Mutational analysis of a minibinder against a probable chorismate pyruvate-lyase

The target is a probable chorismate pyruvate-lyase from Pasteurellaceae: MPDLIFARLNWLSEEDPQAKCLSPSIQSWLFDKQSLSLKLKGLCERFEVKVRSEKWIKKRFENEAMLLPADDYWCREVLLLGDGQAWVQARTLIPKALLDYHQELFNLANKPIGEWLFQQATNRQIIQWAQDPQSGLYARRSLFFIQKMPLLISELFLERYLISKYNDTNFLSN

The starting design is a helical minibinder of 77 residues: HVENLTPEEKARREQIKNFIKQVIKIVVEQDGDVSKEGMKAHEPYIVSMYADSFGLSEEELEDIYEEAVEEILEELQ

All structures and effects on binding are computational predictions, and none has been measured.

The site has a hydrophobic center formed by target I126, L143 and F145 on strands and L67 on a helix, covered by binder F19, V23 and I26 from helix 1 and Y50 from helix 2. Around it, binder Q30 hydrogen bonds to the backbone of target F145, while binder E29 and D31 form salt bridges with target R124 and K148, respectively. Helix 2 also meets target M66 and P69. Each candidate is compared with the working design, the best sequence up to that point.

The first candidate, F to Y at position 54, is predicted to be beneficial. The original phenylalanine on helix 2 only grazes target M66, whereas tyrosine packs against it and hydrogen bonds to its backbone. The added hydroxyl makes that bond possible, although the closer packing could also account for the gain. This candidate becomes the working design.

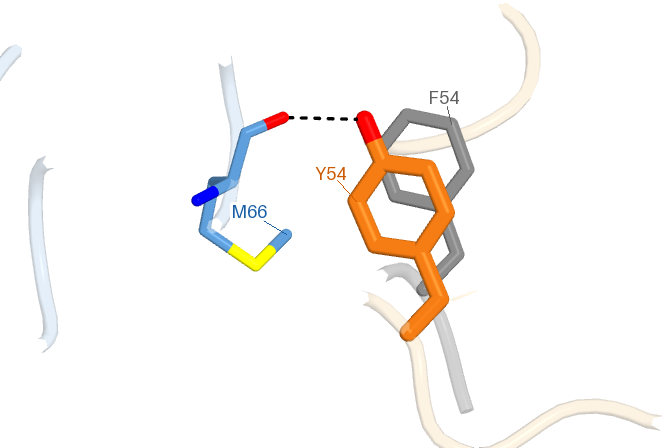
F to Y at position 54 beside target M66, with the old side chain in gray, the new one in orange and the target in blue. These views use one predicted model apiece and draw its polar contacts as dashes; some don't hold up in repeat predictions, and the text doesn't count them.

K to R at position 25 is predicted to be neutral and is not retained. Neither side chain holds a stable contact with the target from this helix 1 position, and the positive charge is conserved.

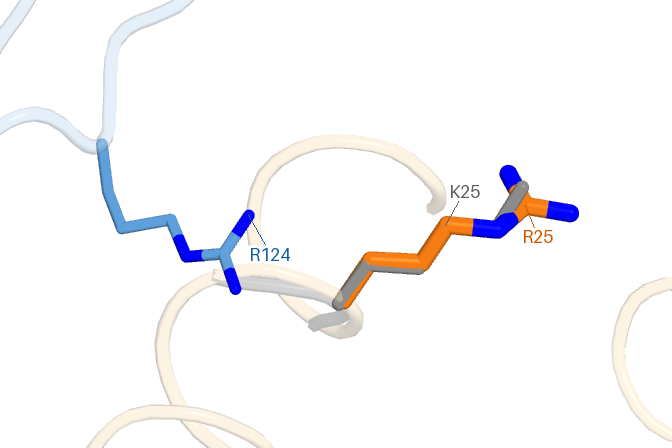
K to R at position 25, with target R124.

Mutating Y to Q at position 54 leaves predicted affinity essentially unchanged. Glutamine reproduces both the packing on target M66 and the bond to its backbone, so an aromatic ring appears unnecessary. Elsewhere, binder D31 and H42 gain contacts with target K148 and binder Y50 with target F145, while binder Q30 loses a hydrogen bond that it makes to target T122 in the working design. Y54 stays.

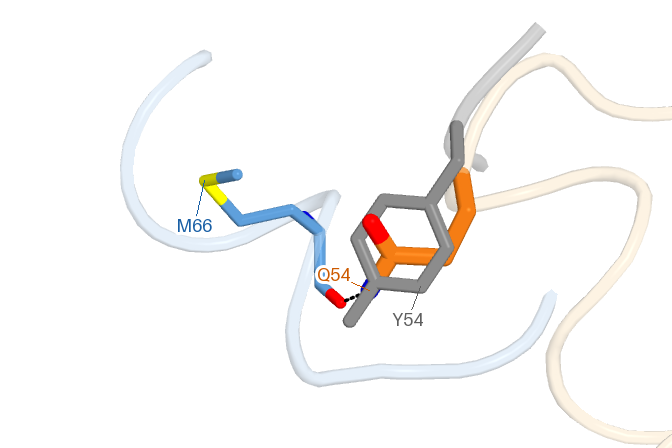
Y to Q at position 54, with target M66.

I to K at position 16 together with Y to I at position 54 is also computed to be neutral. Binder residue 16 does not engage the target in either form. Isoleucine packs against target M66 without a hydrogen bond, which suggests that packing may be enough at position 54. Compensation is possible, however, since binder V27, D31 and H42 gain contacts with target K148 as the bond to target T122 is lost. Neither mutation is kept.

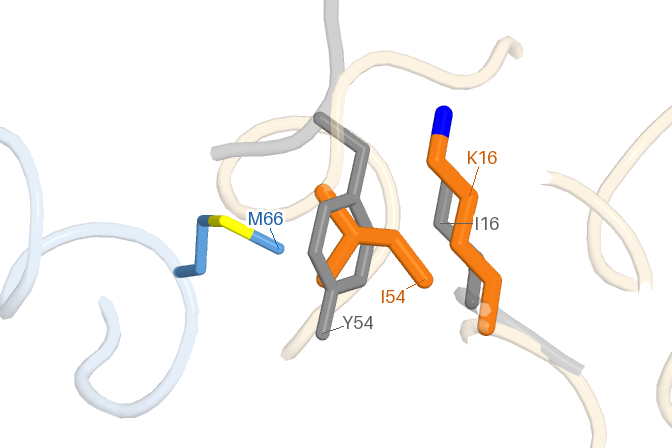
Y to I at position 54 and I to K at position 16, with target M66.

Q to V at position 30 with Y to M at position 54 is predicted to weaken binding. Binder Q30 hydrogen bonds to target T122 and the backbone of target F145, whereas the short, nonpolar valine makes no lasting contact. Methionine still packs against target M66 without a hydrogen bond, as the tolerated isoleucine does. Position 30 is therefore the likelier cause, though the mutations are not separated, and both are discarded.

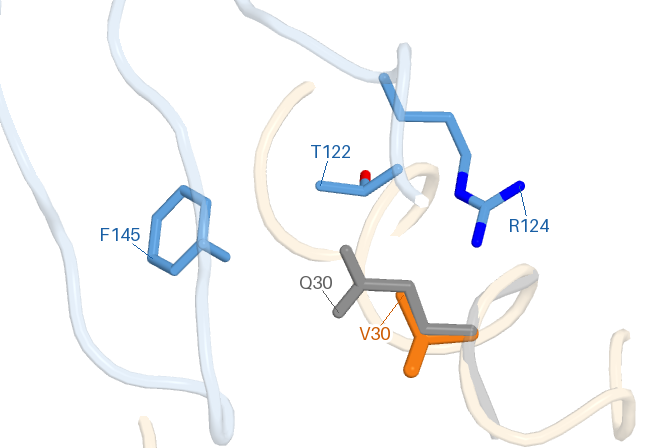
Q to V at position 30, with target T122, R124 and F145.

With V to L at position 23, predicted affinity falls sharply. Both residues rest on target F145, but binder I26 and E29 lose their contacts with target R124, and binder Q30 loses its bond to target T122. A new bond from binder S53 to the backbone of target L68 does not compensate. Leucine may fit poorly in the center and displace the neighboring stretch of helix 1. V23 is retained.

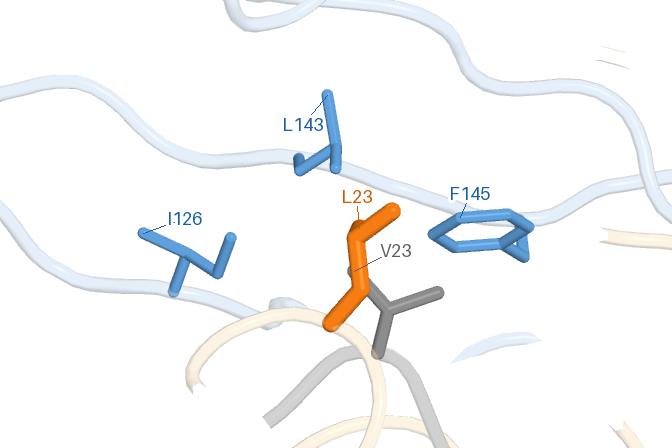
V to L at position 23, with target I126, L143 and F145.

E to A at position 37 combined with L to R at position 76 is predicted to be neutral. These binder positions, on helices 2 and 3, have no persistent target contact before or after mutation. Binder H42 gains packing against target K148 without evident benefit, and the working design is unchanged.

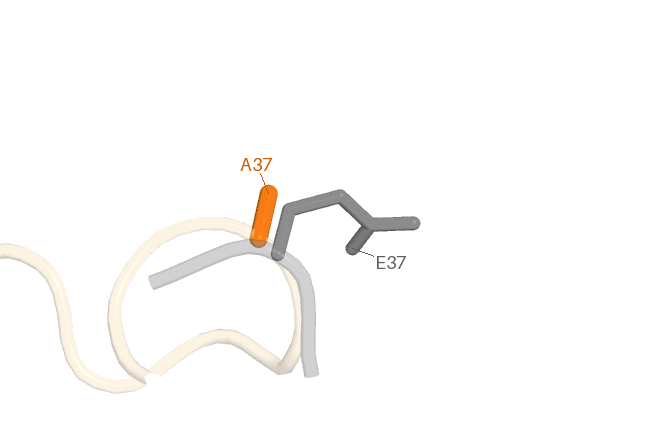
E to A at position 37, with no target residue near enough to draw.

Q to E at position 30 is computed to be unfavorable. Glutamate loses the bonds to target T122 and the F145 backbone and only brushes target F145 and K148. It resembles glutamine in shape, but its carboxylate cannot donate a hydrogen bond, suggesting that this site prefers a neutral donor. Binder I26 also loses its packing on target R124, while binder D31 and H42 gain contacts with target K148. Q30 stays.

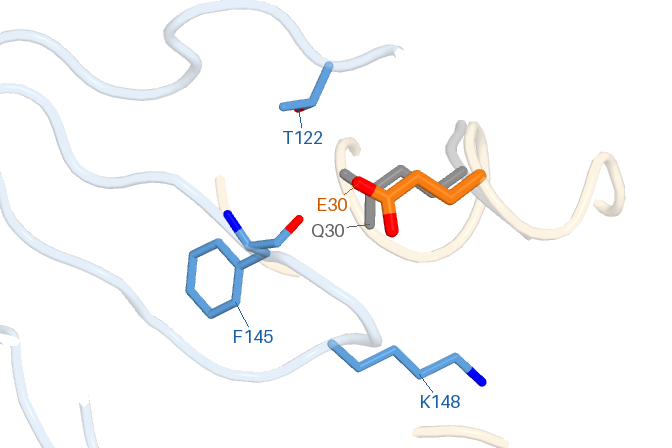
Q to E at position 30, with target T122, F145 and K148.

With H to Q at position 42 and S to V at position 53, the modelled interface improves. On helix 2, glutamine replaces a marginal histidine contact with a hydrogen bond to target K148, whose amino group suits an amide acceptor. Valine packs against the nonpolar target M66, where serine only skims nearby residues. Binder V27 and D31 also engage target K148, and binder Q30 trades its bond to target T122 for packing. Either mutation could drive the gain, and both enter the working design.

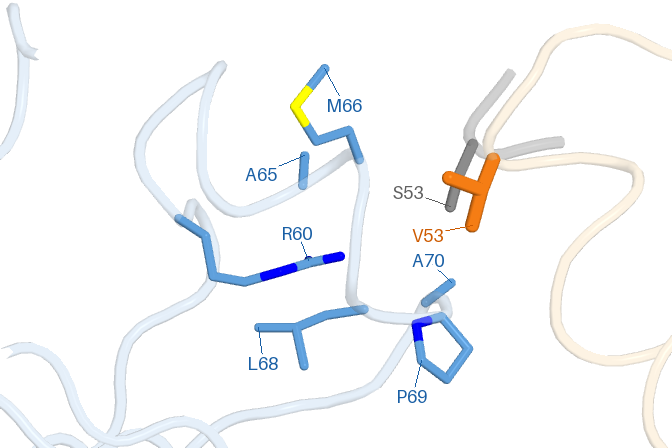
S to V at position 53, with target R60, A65, M66, L68, P69 and A70.

N to K at position 18 has no appreciable effect on predicted affinity. Neither residue makes a stable target contact from helix 1, and binder Q30 loses its packing on target T122 at no apparent cost. The mutation is not carried forward.

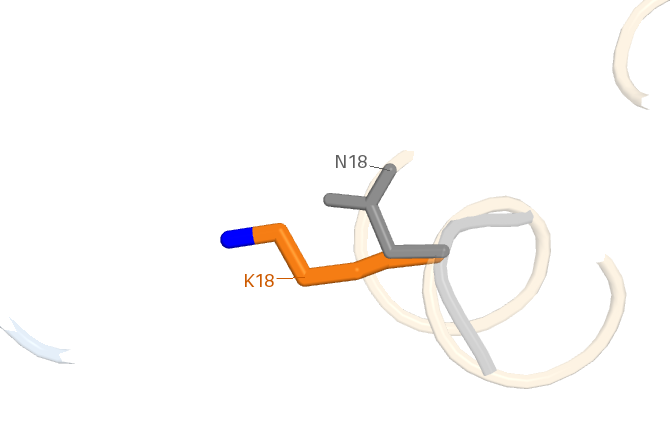
N to K at position 18, with no target residue within drawing range.

Q to Y at position 30 with M to Y at position 49 is predicted to be strongly deleterious. In the working design, binder Q30 bonds to the backbone of target F145, and binder M49 lies against target P69, F145 and P150. The candidate cannot be placed reliably on the target, so its contacts are unknown. Bulky rings may crowd either site, and neither is adopted.

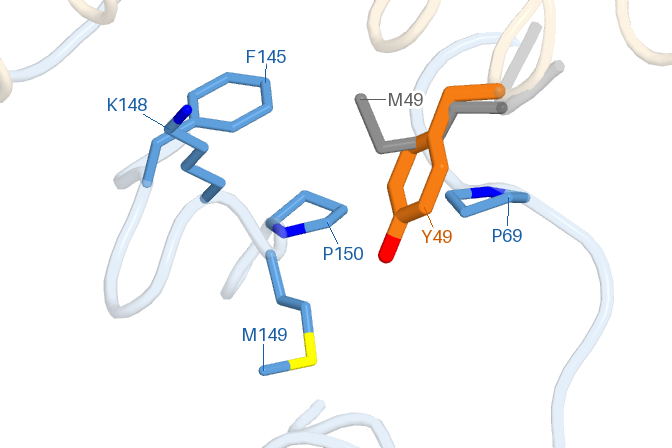
M to Y at position 49, with target P69, F145, K148, M149 and P150.

Combining Q to N at position 22, Y to E at position 45 and V to M at position 53 is predicted to weaken binding greatly. The original residues pack against target I126, K148 and M66, respectively, and binder Y45 also bonds to the backbone of target K148. No dependable binding mode emerges for the candidate, so the loss cannot be traced to any one contact. All three mutations are dropped.

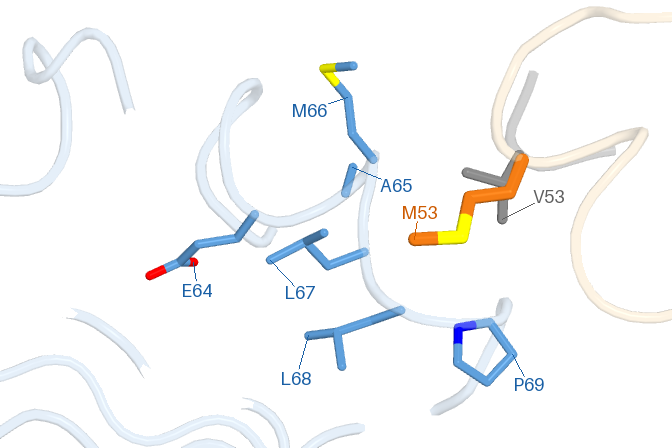
V to M at position 53, with target residues E64 through P69.

V to L at position 27, E to D at position 29 and Q to N at position 30 are together computed to be favorable. Leucine keeps the contact with target K148 and also reaches target F145. Asparagine preserves the bond to the backbone of target F145, though not glutamine's packing. Aspartate still lies against target R124 but forms no salt bridge, and binder Y45 loses its bond to the backbone of target K148. Fuller coverage of the hydrophobic center may outweigh these losses, but no mutation is isolated. All three join the working design.

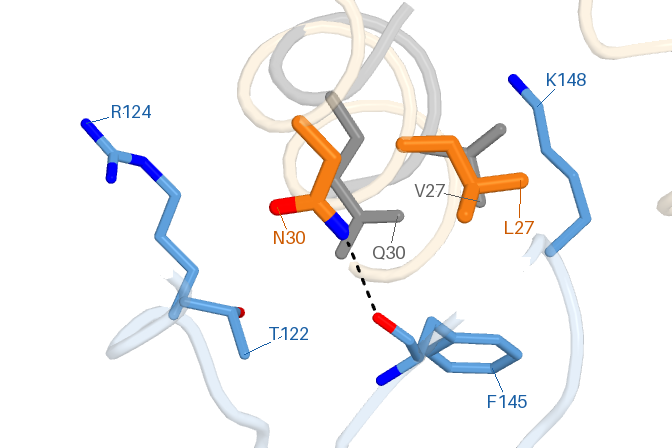
Q to N at position 30 and V to L at position 27, with target T122, R124, F145 and K148.

With N to K at position 18, K to L at position 40 and M to L at position 49, the modelled interface deteriorates. Binder M49 spans target P69 and F145, whereas the shorter, branched leucine reaches only the proline. Binder K18 gains a hydrogen bond to target S13, binder Y45 regains its backbone bond, and position 40 remains unengaged. The lost contact with target F145 is a plausible but unproven cause, and the candidate is set aside.

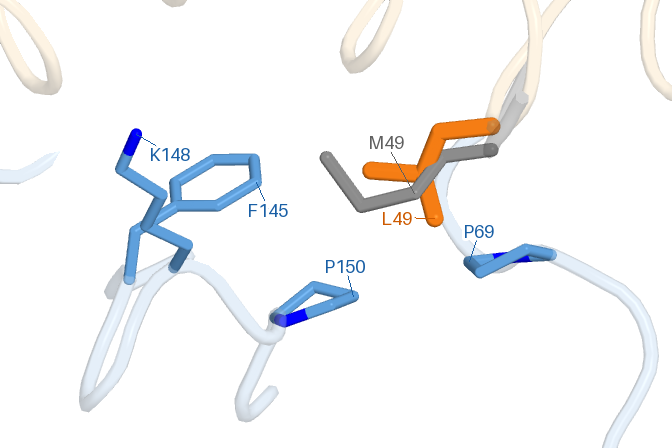
M to L at position 49, with target P69, F145, K148 and P150.

R to W at position 12, Q to R at position 22 and D to P at position 29 are jointly computed to be highly unfavorable. Beforehand, binder Q22 and D29 lie against target I126 and R124, while binder R12 has no regular partner. The candidate's placement is too uncertain to assign contacts. Proline may distort helix 1, though either other mutation could contribute. None is kept.

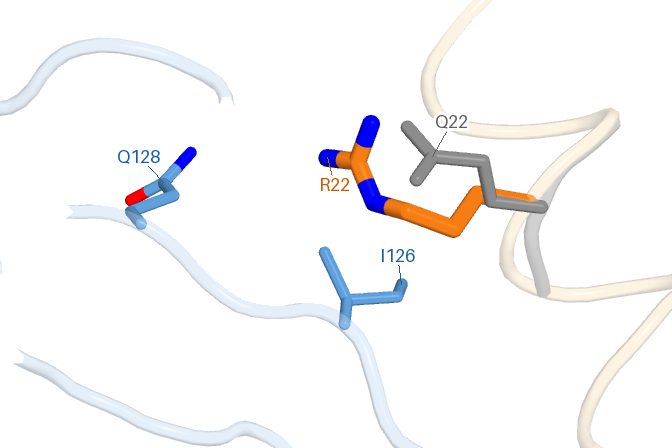
Q to R at position 22, overlaid on the working design's pose, with target I126 and Q128.

V to L at position 23, now made in the updated working design, is again predicted to be strongly deleterious. Leucine contacts target F145 as valine does, and this time the contacts offer no explanation. The repeated result suggests a constraint on side-chain shape, and V23 remains.

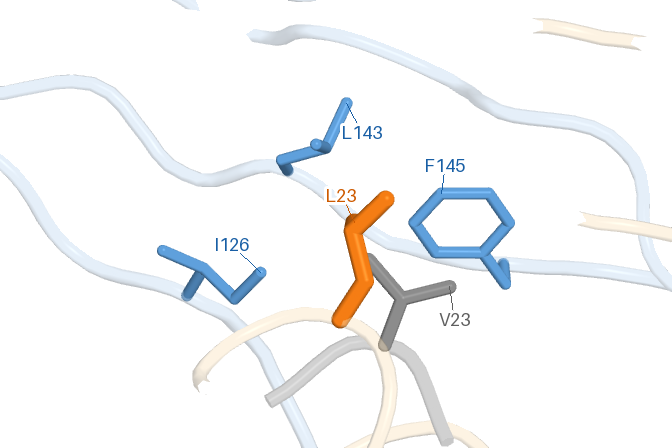
V to L at position 23, shown with target I126, L143 and F145.

V to I at position 23 is predicted to be neutral. Isoleucine maintains the packing on target F145. It is as large as leucine but branches at the beta carbon like valine, so branching seems to matter more here than volume. The working design keeps valine.

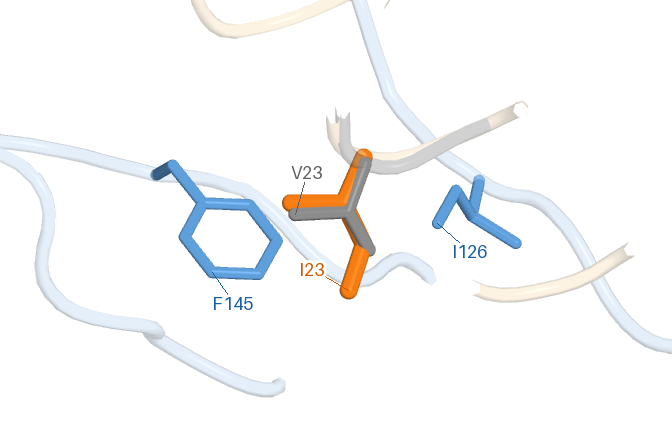
V to I at position 23, with target I126 and F145.

Y to T at position 45 leaves the modelled interface about as favorable as before. Threonine packs against target K148 as tyrosine does, suggesting that the large ring is dispensable in this background. The mutation is not adopted.

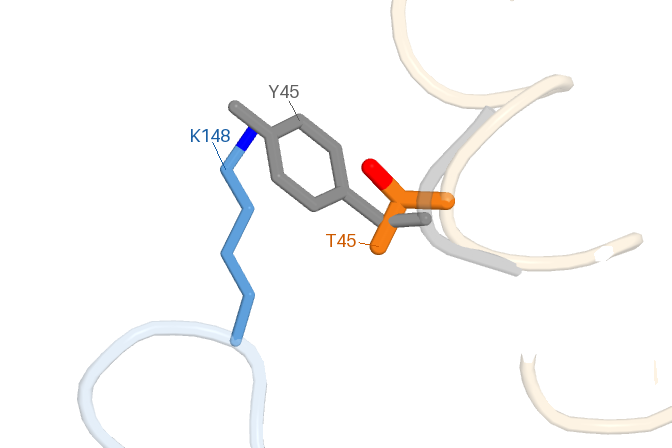
Y to T at position 45, with target K148.

The best design overall carries Y54, Q42, V53, L27, D29 and N30. It has a confidently modelled interface and is predicted to bind far more strongly than the starting design.

Its sequence is: HVENLTPEEKARREQIKNFIKQVIKILVDNDGDVSKEGMKAQEPYIVSMYADVYGLSEEELEDIYEEAVEEILEELQ

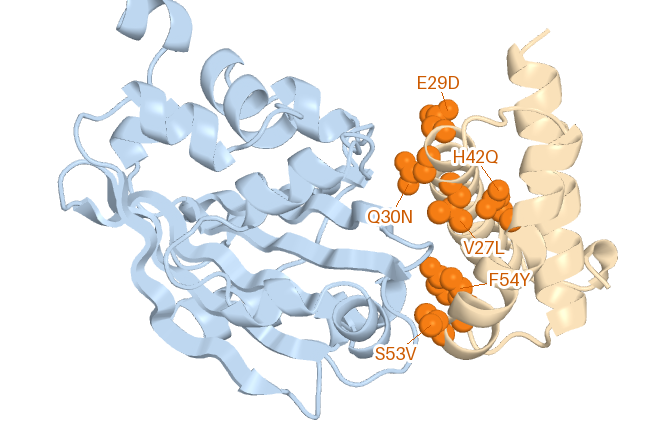
The final complex, with the target in pale blue, the binder in pale orange and the side chains that differ from the start as orange spheres.

The predictions favor a binder that covers target L67, I126, L143 and F145 with nonpolar surface, supplied here by binder F19, V23, I26, L27, M49 and Y50. Position 23 prefers beta-branched valine or isoleucine, and position 30 prefers an amide, glutamine or asparagine, that bonds to the backbone of target F145. Position 54 appears to need firm contact with target M66, which tyrosine, glutamine and isoleucine all provide. Binder V53 against target M66 and binder Q42 bonded to target K148 are favored as a pair, and binder D31 supplies a complementary charge to that lysine.

The predictions argue most directly against leucine at position 23 and glutamate at position 30. Valine or tyrosine at 30, replacement of binder Q22 or M49, proline at 29, glutamate at 45 and methionine at 53 are suspect, but only on evidence from combined mutations. Changes confined to positions away from the interface bring no predicted gain.